Minibinder variants against acyl carrier protein phosphodiesterase

The target is acyl carrier protein phosphodiesterase from Bacteroidota.

Target sequence: MNYLAHLYLSGSDPDITIGNFIGDFVKGKAFERFDPKIQTGVLLHRTIDEYTDSHPVVMQSKERLRPNYRHYAPVIVDIFYDHFLAAKWNDFHHEPLLQFTERFFDLTSDYAHIIPDKARQMLAYMKRDNWLYHYQHLRGIQQVLNGMSRRTTFDSHMELALADLKEDYEAYEHEFMTFFPDLKLCAHRFLNENTSPDTL

Starting minibinder: SEEIEYLRELADILREQPDNRRAFSAFMSALRPMLALGVPEEEDEELLDLAKEVHDIRMAYAEAVEEAEEEAEQ

In silico complex, binder last:
């Protein structure tokens, strides 16, 4: 899953949310240097990604993209699924998406001393353009894909993936709506087993 | 960079353990920010080669599992 889904699945604990956000930037056992709840957030991030990778419905989405995008298909599917989460946000969360994203960006200011340098660089781009809010729009998805394609010297063709999303939109939507309830249960079970009741 | 060295280490693990789901997920996790932020130009070809290799390992493993499951059903 991409950044919006990870934030949504973290629940309300700020330490867990920050740990999950930085998970892409914390290698191996480096997470052991953080406070216990931040460690739980990093482990939640890894649990979400491992579960997503192995899920047969997610494999169906990836197989559709594999002929054209091969090793980038997983990254593209993660972006597509965050689009559906953002576009259907009112079905998943009571707080409006814009307020949810702004609250997250405000939270990160309190954690500036913990956030790794590369995560801080990513956060700066996300905050400036509010990537998380604009995932709900196909135009926002196009801007993310364009950015990734421009930042590499090899031709990944990722900027073309929006056409694939549009062509099979209902198929990707159905796959997301089938998969995401399973992922929510996985994340919820993880949090219940790895946190105290007063931190839920 | 440290990021490309980490991807090399994960690729080494996956060559020896193609069924290591944690190593594969860690590889994809580290790859995501490198695509979003970009990498130094001299590392760009190596990033592509590592991503292609790990993808090929994953696909070969998935094919082997599917074959084993079909045999067990007979």
């Amino acid at each position: 899953m991409n950044y919006l889904a990870h934030l949504y699945l973290s629940g309300s604990d700020p330490d867990i949310t920050i740990g999950n956000f930085i998970g892409d930037f914390v290698k191996g056992k480096a997470f052991e240097r953080f406070d216990p709840k931040i460690q739980t957030g990093v482990l939640l991030h890894r649990t979400i990604d491992e579960y997503t990778d192995s899920h047969p419905v997610v494999m169906q989405s990836k197989e559709r993209l594999r002929p054209n995008y091969r090793h980038y298909a997983p990254v593209i599917v993660d972006i597509f699924y965050d689009h559906f989460l953002a576009a259907k946000w009112n079905d998943f969360h009571h707080e409006p998406l814009l307020q949810f994203t702004e609250r997250f960006f405000d939270l990160t200011s309190d954690y500036a001393h913990i956030i790794p340098d590369k995560a801080r660089q990513m956060l700066a781009y996300m905050k400036r353009d509010n990537w998380l809010y604009h995932y709900q729009h196909l135009r926002g998805i196009q801007q993310v894909l364009n950015g990734m394609s421009r930042r590499t010297t090899f031709d990944s063709h990722m900027e073309l993936a929006l056409a694939d999303l549009k062509e099979d939109y209902e198929a990707y939507e159905h796959e997301f709506m089938t998969f995401f309830p399973d992922l929510k249960l996985c994340a919820h079970r993880f949090l219940n087993e790895n946190t105290s009741p007063d931190t839920l | 960079s440290e990021e490309i060295e980490y991807l090399r280490e994960l690729a080494d693990i996956l060559r020896e353990q193609p069924d290591n789901r944690r190593a594969f997920s860690a590889f994809m996790s580290a790859l995501r920010p490198m695509l979003a932020l970009g990498v130094p130009e001299e590392e760009d070809e190596e990033l592509l080669d590592l991503a292609k290799e790990v993808h090929d390992i994953r696909m070969a493993y998935a094919e082997a599992v599917e074959e084993a499951e079909e045999e067990a059903e007979q």

All structures and binding outcomes here come from prediction, and none has been measured.

Relative to the starting design, our first parent, L48D makes a far poorer predicted binder. Leu48, on the binder's third helix, rests against target His71 and Phe154, and with aspartate there the complex cannot be modelled reliably. This parent may depend on that hydrophobic contact too much to trade it for a short, charged side chain.

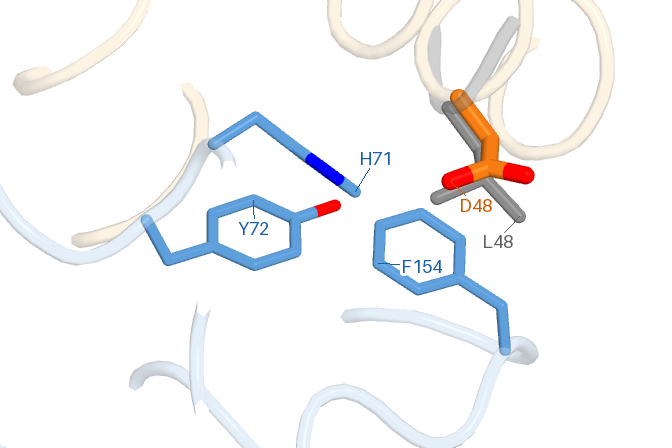
L48D overlaid on the parent's pose near target His71, Tyr72 and Phe154, with the old side chain gray, the new one orange and target residues blue. These views use one predicted model apiece and draw its polar contacts as dashes; the discussion ignores those that don't recur across predictions.

The predicted outcome of R32Q/D56E is a large loss of binding. Arg32, on the binder's second helix, forms salt bridges with target Asp24, Asp49 and Asp78, hydrogen bonds to the Met1 backbone and lies against Tyr3. Binder Asp56, on the third helix, pairs with target Arg70. The variant has no dependable pose. Since D56E keeps its charge, I suspect the removal of a cation from the aspartate cluster, though the changes are not separated.

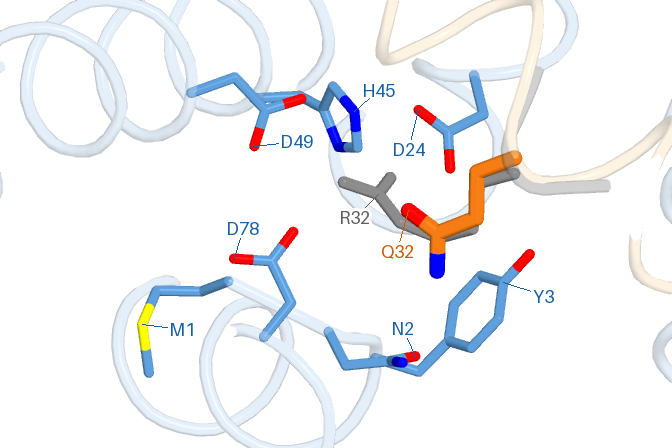
R32Q among target Met1, Asn2, Tyr3, Asp24, His45, Asp49 and Asp78.

S29A/D44Q sharply reduces the computed affinity. In the parent, Ser29 on the second helix hydrogen bonds to target Asp24, while Asp44 on the third lies along the target loop from Thr152 to Phe154, bonding to its backbone and to the Thr153 side chain. Alanine has no hydroxyl, and glutamine is longer than aspartate and neutral. Either could explain why the binder no longer docks convincingly.

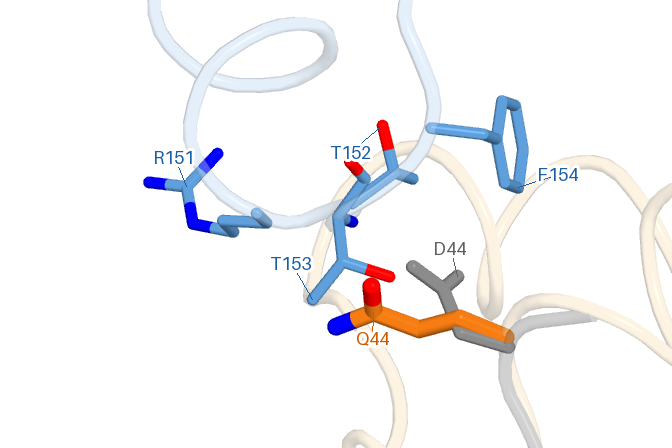
D44Q overlaid on the parent's pose beside target Arg151, Thr152, Thr153 and Phe154.

S29A alone also makes a much poorer predicted binder than the parent. Its placement is again uncertain, so losing the serine is enough, and the effect of D44Q remains unknown. The hydroxyl's bond to target Asp24 may help organize a carboxylate that binder Arg32 also uses.

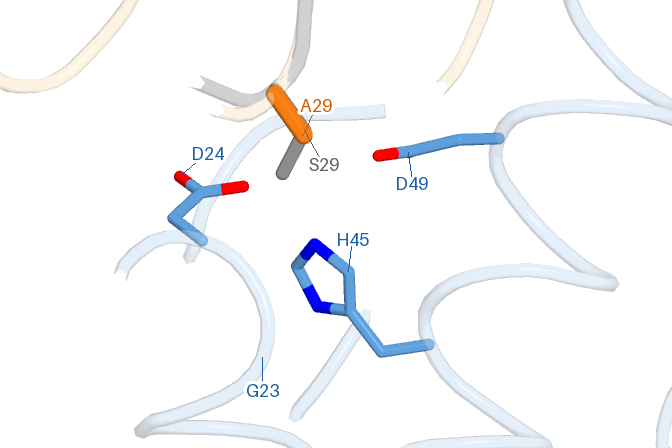
S29A with target Gly23, Asp24, His45 and Asp49.

For R58N, the modelled outcome is a loss of engagement. Arg58 on the binder's third helix reaches target Asp53 to form a salt bridge, whereas the shorter, neutral asparagine only grazes target Met59. Binder Arg22 gains a backbone hydrogen bond with target Glu50, but binder Glu2 loses its bond to target Lys27, and binder Asp44 its packing against target Thr152. The cost may therefore be spread beyond the missing ion pair.

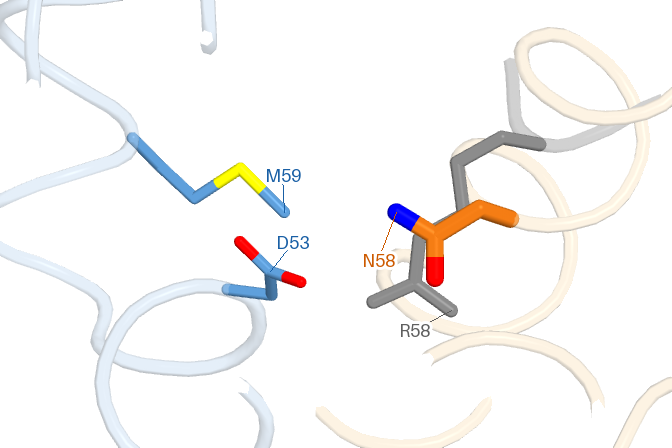
R58N with target Asp53 and Met59.

S25T/K52E is predicted to lower affinity greatly. Ser25 on the binder's second helix sits against target Asp49 and Glu50, and Lys52 on the third lies near the similarly charged target Arg70. Reversing that charge looks helpful on paper, yet no trustworthy complex emerges. The branched threonine may fit this helical position badly, or the glutamate may be unwelcome, and the pair cannot tell us which.

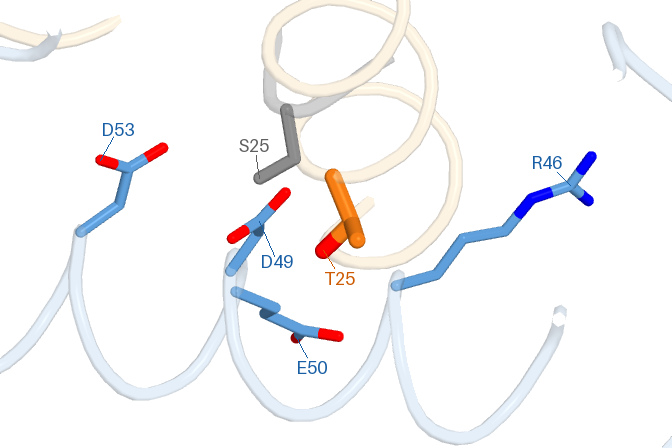
S25T with target Arg46, Asp49, Glu50 and Asp53.

Relative to the parent, A36I makes a far better predicted binder. Ala36 on the binder's second helix touches target Met122 and makes a backbone hydrogen bond to Arg151. Isoleucine keeps both and extends to target Trp131 and Met148, apparently filling a hydrophobic pocket that alanine leaves partly empty. Meanwhile target Asp53 exchanges its salt bridge with binder Arg58 for a hydrogen bond with binder Ser25. This design becomes the parent.

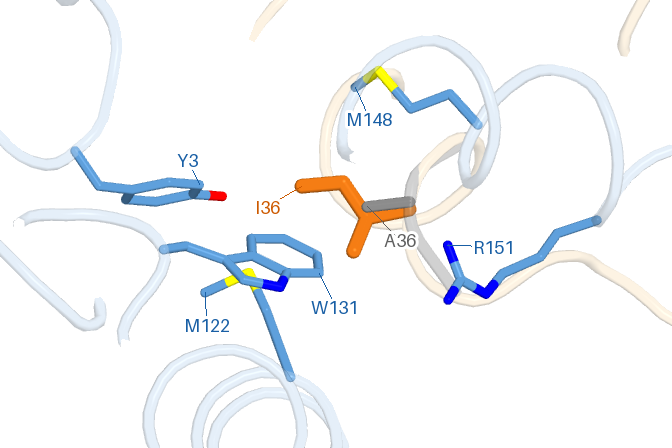
A36I with target Tyr3, Met122, Trp131, Met148 and Arg151.

The computed outcome of I36R is a large loss. The isoleucine's packing with target Met122, Trp131 and Met148 gives way to a model with no reliable binding mode. Size alone seems insufficient here, probably because arginine brings a long, charged side chain into nonpolar surroundings.

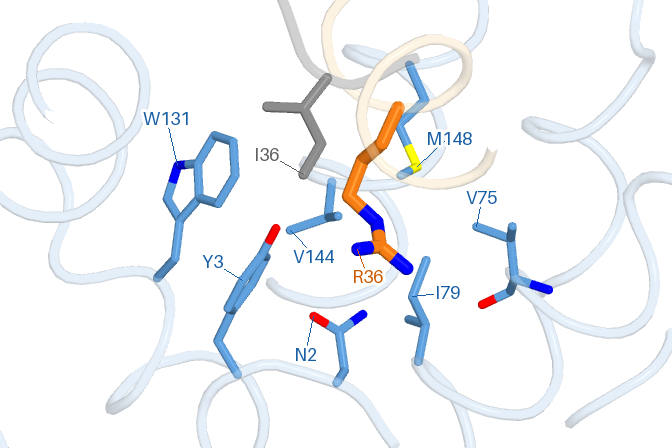
I36R overlaid on the parent's pose near target Tyr3, Val75, Ile79, Trp131 and Met148.

S25L is about neutral for predicted affinity. Binder Ser25 touches target Glu50 and hydrogen bonds to Asp53, and leucine lies against both without that bond. Binder Arg21 gains salt bridges to the same acids and a hydrogen bond to the Glu50 backbone, which may compensate. There is evidently room for a larger residue, but the parent keeps serine.

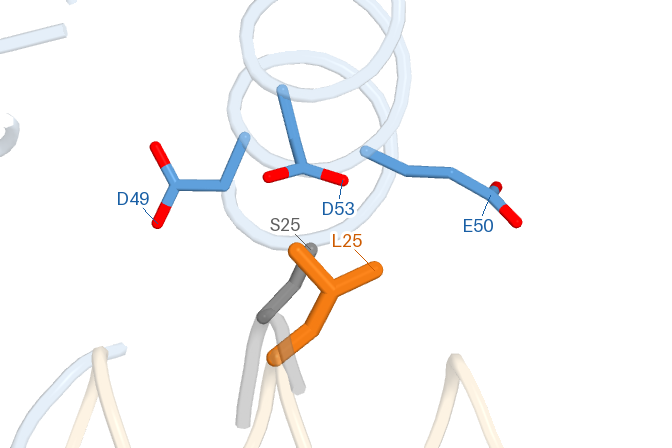
S25L with target Asp49, Glu50 and Asp53.

Compared with the parent, A30G/I36R gives a far poorer binder in the prediction. Ala30 on the binder's second helix only brushes target Asp24, while Ile36 occupies the hydrophobic pocket, and the variant cannot be placed with confidence. Glycine may loosen the helix, but I36R already causes such a loss alone, so we learn little about position 30.

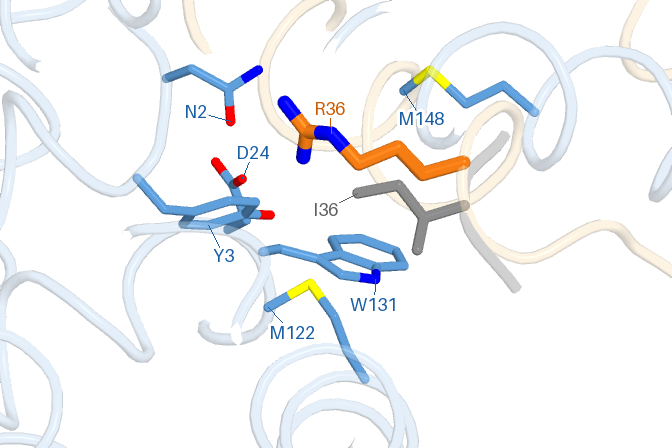
I36R overlaid on the parent's pose near target Tyr3, Asp24, Met122, Trp131 and Met148.

The outcome of E41R is essentially no change in modelled engagement. Glu41 on the binder's third helix scarcely reaches target Thr153. Arginine settles against it, and binder Ser25 regains contact with target Asp49. Tolerance of either charge suggests a peripheral position, and the change is not kept.

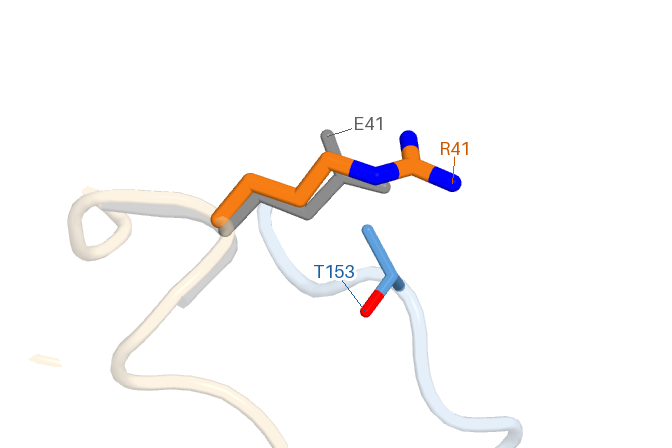
E41R beside target Thr153.

S29R/R32Y strongly reduces the expected affinity. It replaces both the binder serine that bonds to target Asp24 and the arginine that bridges target Asp24, Asp49 and Asp78, leaving no credible pose. An arginine one helical turn away does not rescue this design, which suggests that the cluster needs its positive partner precisely placed. Crowding by either new side chain could also contribute.

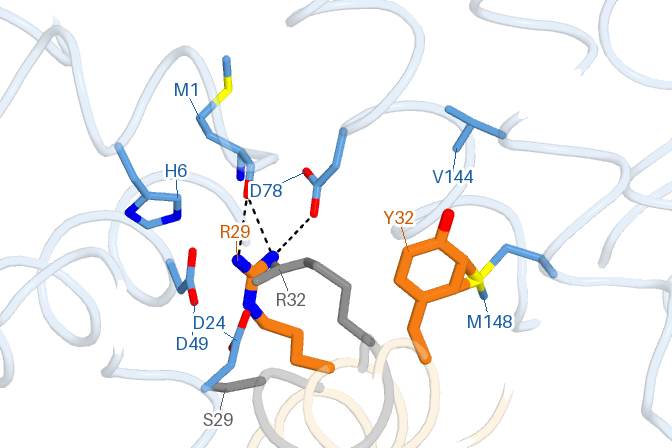
S29R/R32Y with target Met1, His6, Asp24, Asp49, Asp78, Val144 and Met148.

K52N makes a binder predicted to be roughly equivalent to the parent. Binder Lys52 now leans on target His71, and asparagine instead hydrogen bonds to both Arg70 and His71. Elsewhere, binder Arg21 loses its bond to target Ser54. Polar contacts compete with water and may bring little net gain here, so lysine stays.

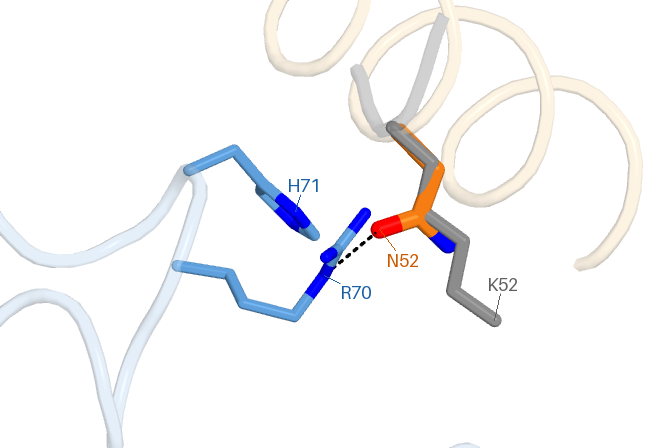
K52N with target Arg70 and His71.

For A30Y/H55Q, the predicted result is a loss of binding. Tyrosine expands the alanine's marginal contact into packing with target Asp24, Phe25 and Lys27. On the binder's third helix, His55 lies against target Arg66, Arg70 and His71, whereas glutamine holds only Arg66, adding a hydrogen bond to it. Other contacts appear, including a bond from binder Ser29 to target Asp49, but binder Asp56 loses its salt bridge to target Arg70, and binder Arg32 and Leu37 withdraw from target Tyr3 and Lys118, respectively. Either change could be responsible.

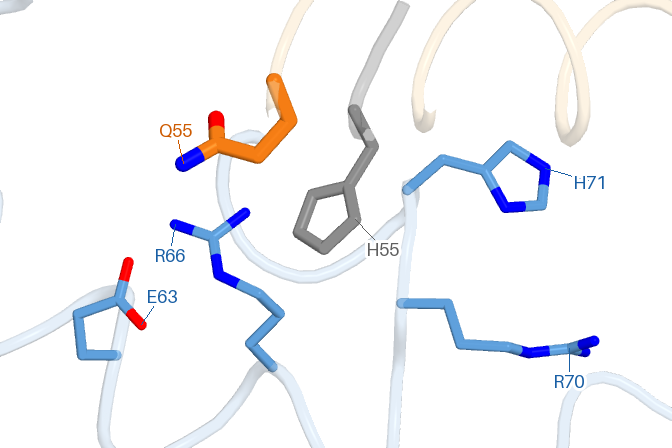
H55Q with target Glu63, Arg66, Arg70 and His71.

L48D/A62E enhances the predicted affinity and becomes the new parent. Before the change, binder Leu48 contacts only target Phe154. Aspartate keeps that contact and adds hydrogen bonds to target His71 and Tyr72, whose polar side chains suit a carboxylate. Farther along the third helix, Glu62 reaches target Met59, where alanine had no consistent partner. L48D was very costly in the starting design, so perhaps Ile36 now anchors the binder well enough for these bonds to form, or perhaps Glu62 supplies the gain. Neither change is tested alone in this background.

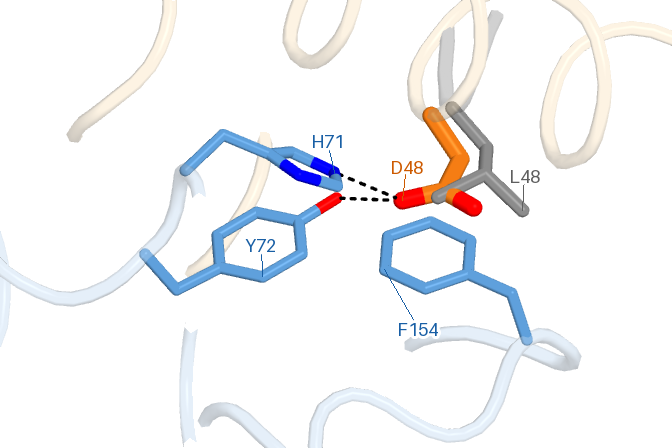
L48D with target His71, Tyr72 and Phe154.

Against this parent, D48M/R58V makes a far poorer predicted binder. Methionine cannot reproduce the carboxylate's bonds to target His71 and Tyr72, and valine, a weak helix former, replaces an arginine that now only skims target Asp53 and Ser54. The resulting pose is unreliable. Since leucine is tolerated at position 48 in earlier parents, the lost bonds alone do not readily explain so large a drop.

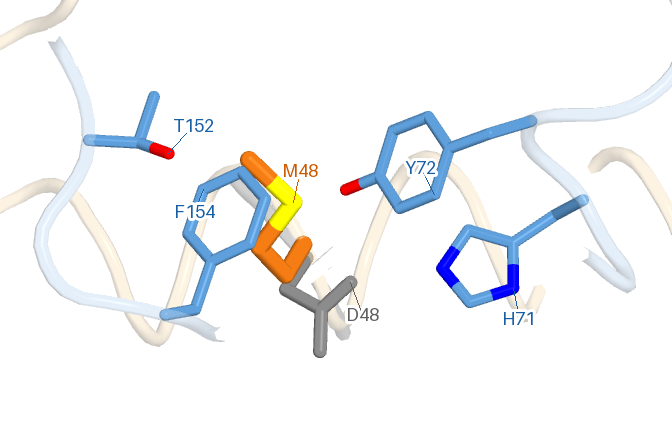
D48M overlaid on the parent's pose near target His71, Tyr72, Thr152 and Phe154.

The modelled outcome of E2W is a loss of engagement. Glu2 on the binder's first helix makes only glancing contact with target Lys27. Tryptophan lies against that lysine, but binder Arg32 loses its bond to the target Met1 backbone, and binder Leu47 loses contact with target Phe154. Those shifts, or the removal of an acid near the lysine, may outweigh the added packing.

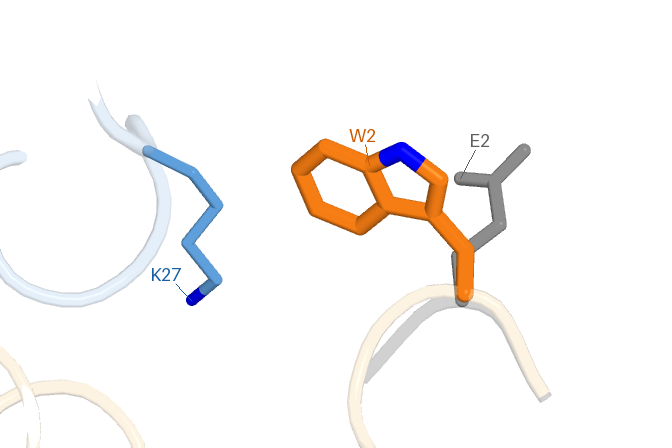
E2W beside target Lys27.

The best design overall carries A36I/L48D/A62E. It is predicted to bind far better than the start, with a confidently modelled interface.

Final sequence: SEEIEYLRELADILREQPDNRRAFSAFMSALRPMLILGVPEEEDEELDDLAKEVHDIRMAYEEAVEEAEEEAEQ

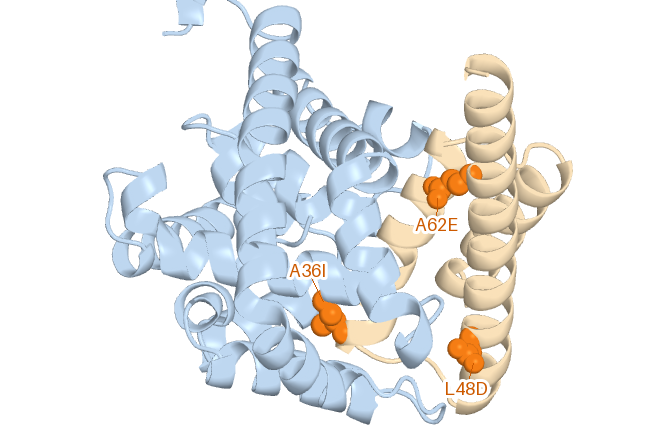
The final complex, with the target pale blue, the binder pale orange and the A36I/L48D/A62E side chains as orange spheres.

Against this target, the predictions favor a second helix that serves both an acidic cluster and a hydrophobic patch. For the cluster, they favor binder Arg32 facing target Asp24, Asp49 and Asp78, with Ser29 offering its hydroxyl to Asp24. The serine's importance is isolated, while the arginine's is inferred from its contacts and from paired changes. For the patch, the clearest gain comes from a nonpolar isoleucine at binder position 36, against target Met122, Trp131 and Met148. Binder Leu35 and Leu37 extend that surface, though neither is varied.

On the third helix, the favored design sets Asp44 against the target's Thr152 to Phe154 loop and His55 against target Arg66, Arg70 and His71. With Ile36 present, it also benefits from Asp48 and Glu62 taken together. Binder positions 25, 41 and 52 accept leucine, arginine and asparagine, respectively, with no predicted gain.

The predictions argue against arginine in the hydrophobic pocket, against stripping the hydroxyl from position 29 or the charge from position 32, and against tryptophan at position 2. They also counsel caution in shortening Arg58. Added contacts at one position do not ensure better predicted binding, and a change such as L48D has to be judged together with the rest of the binder.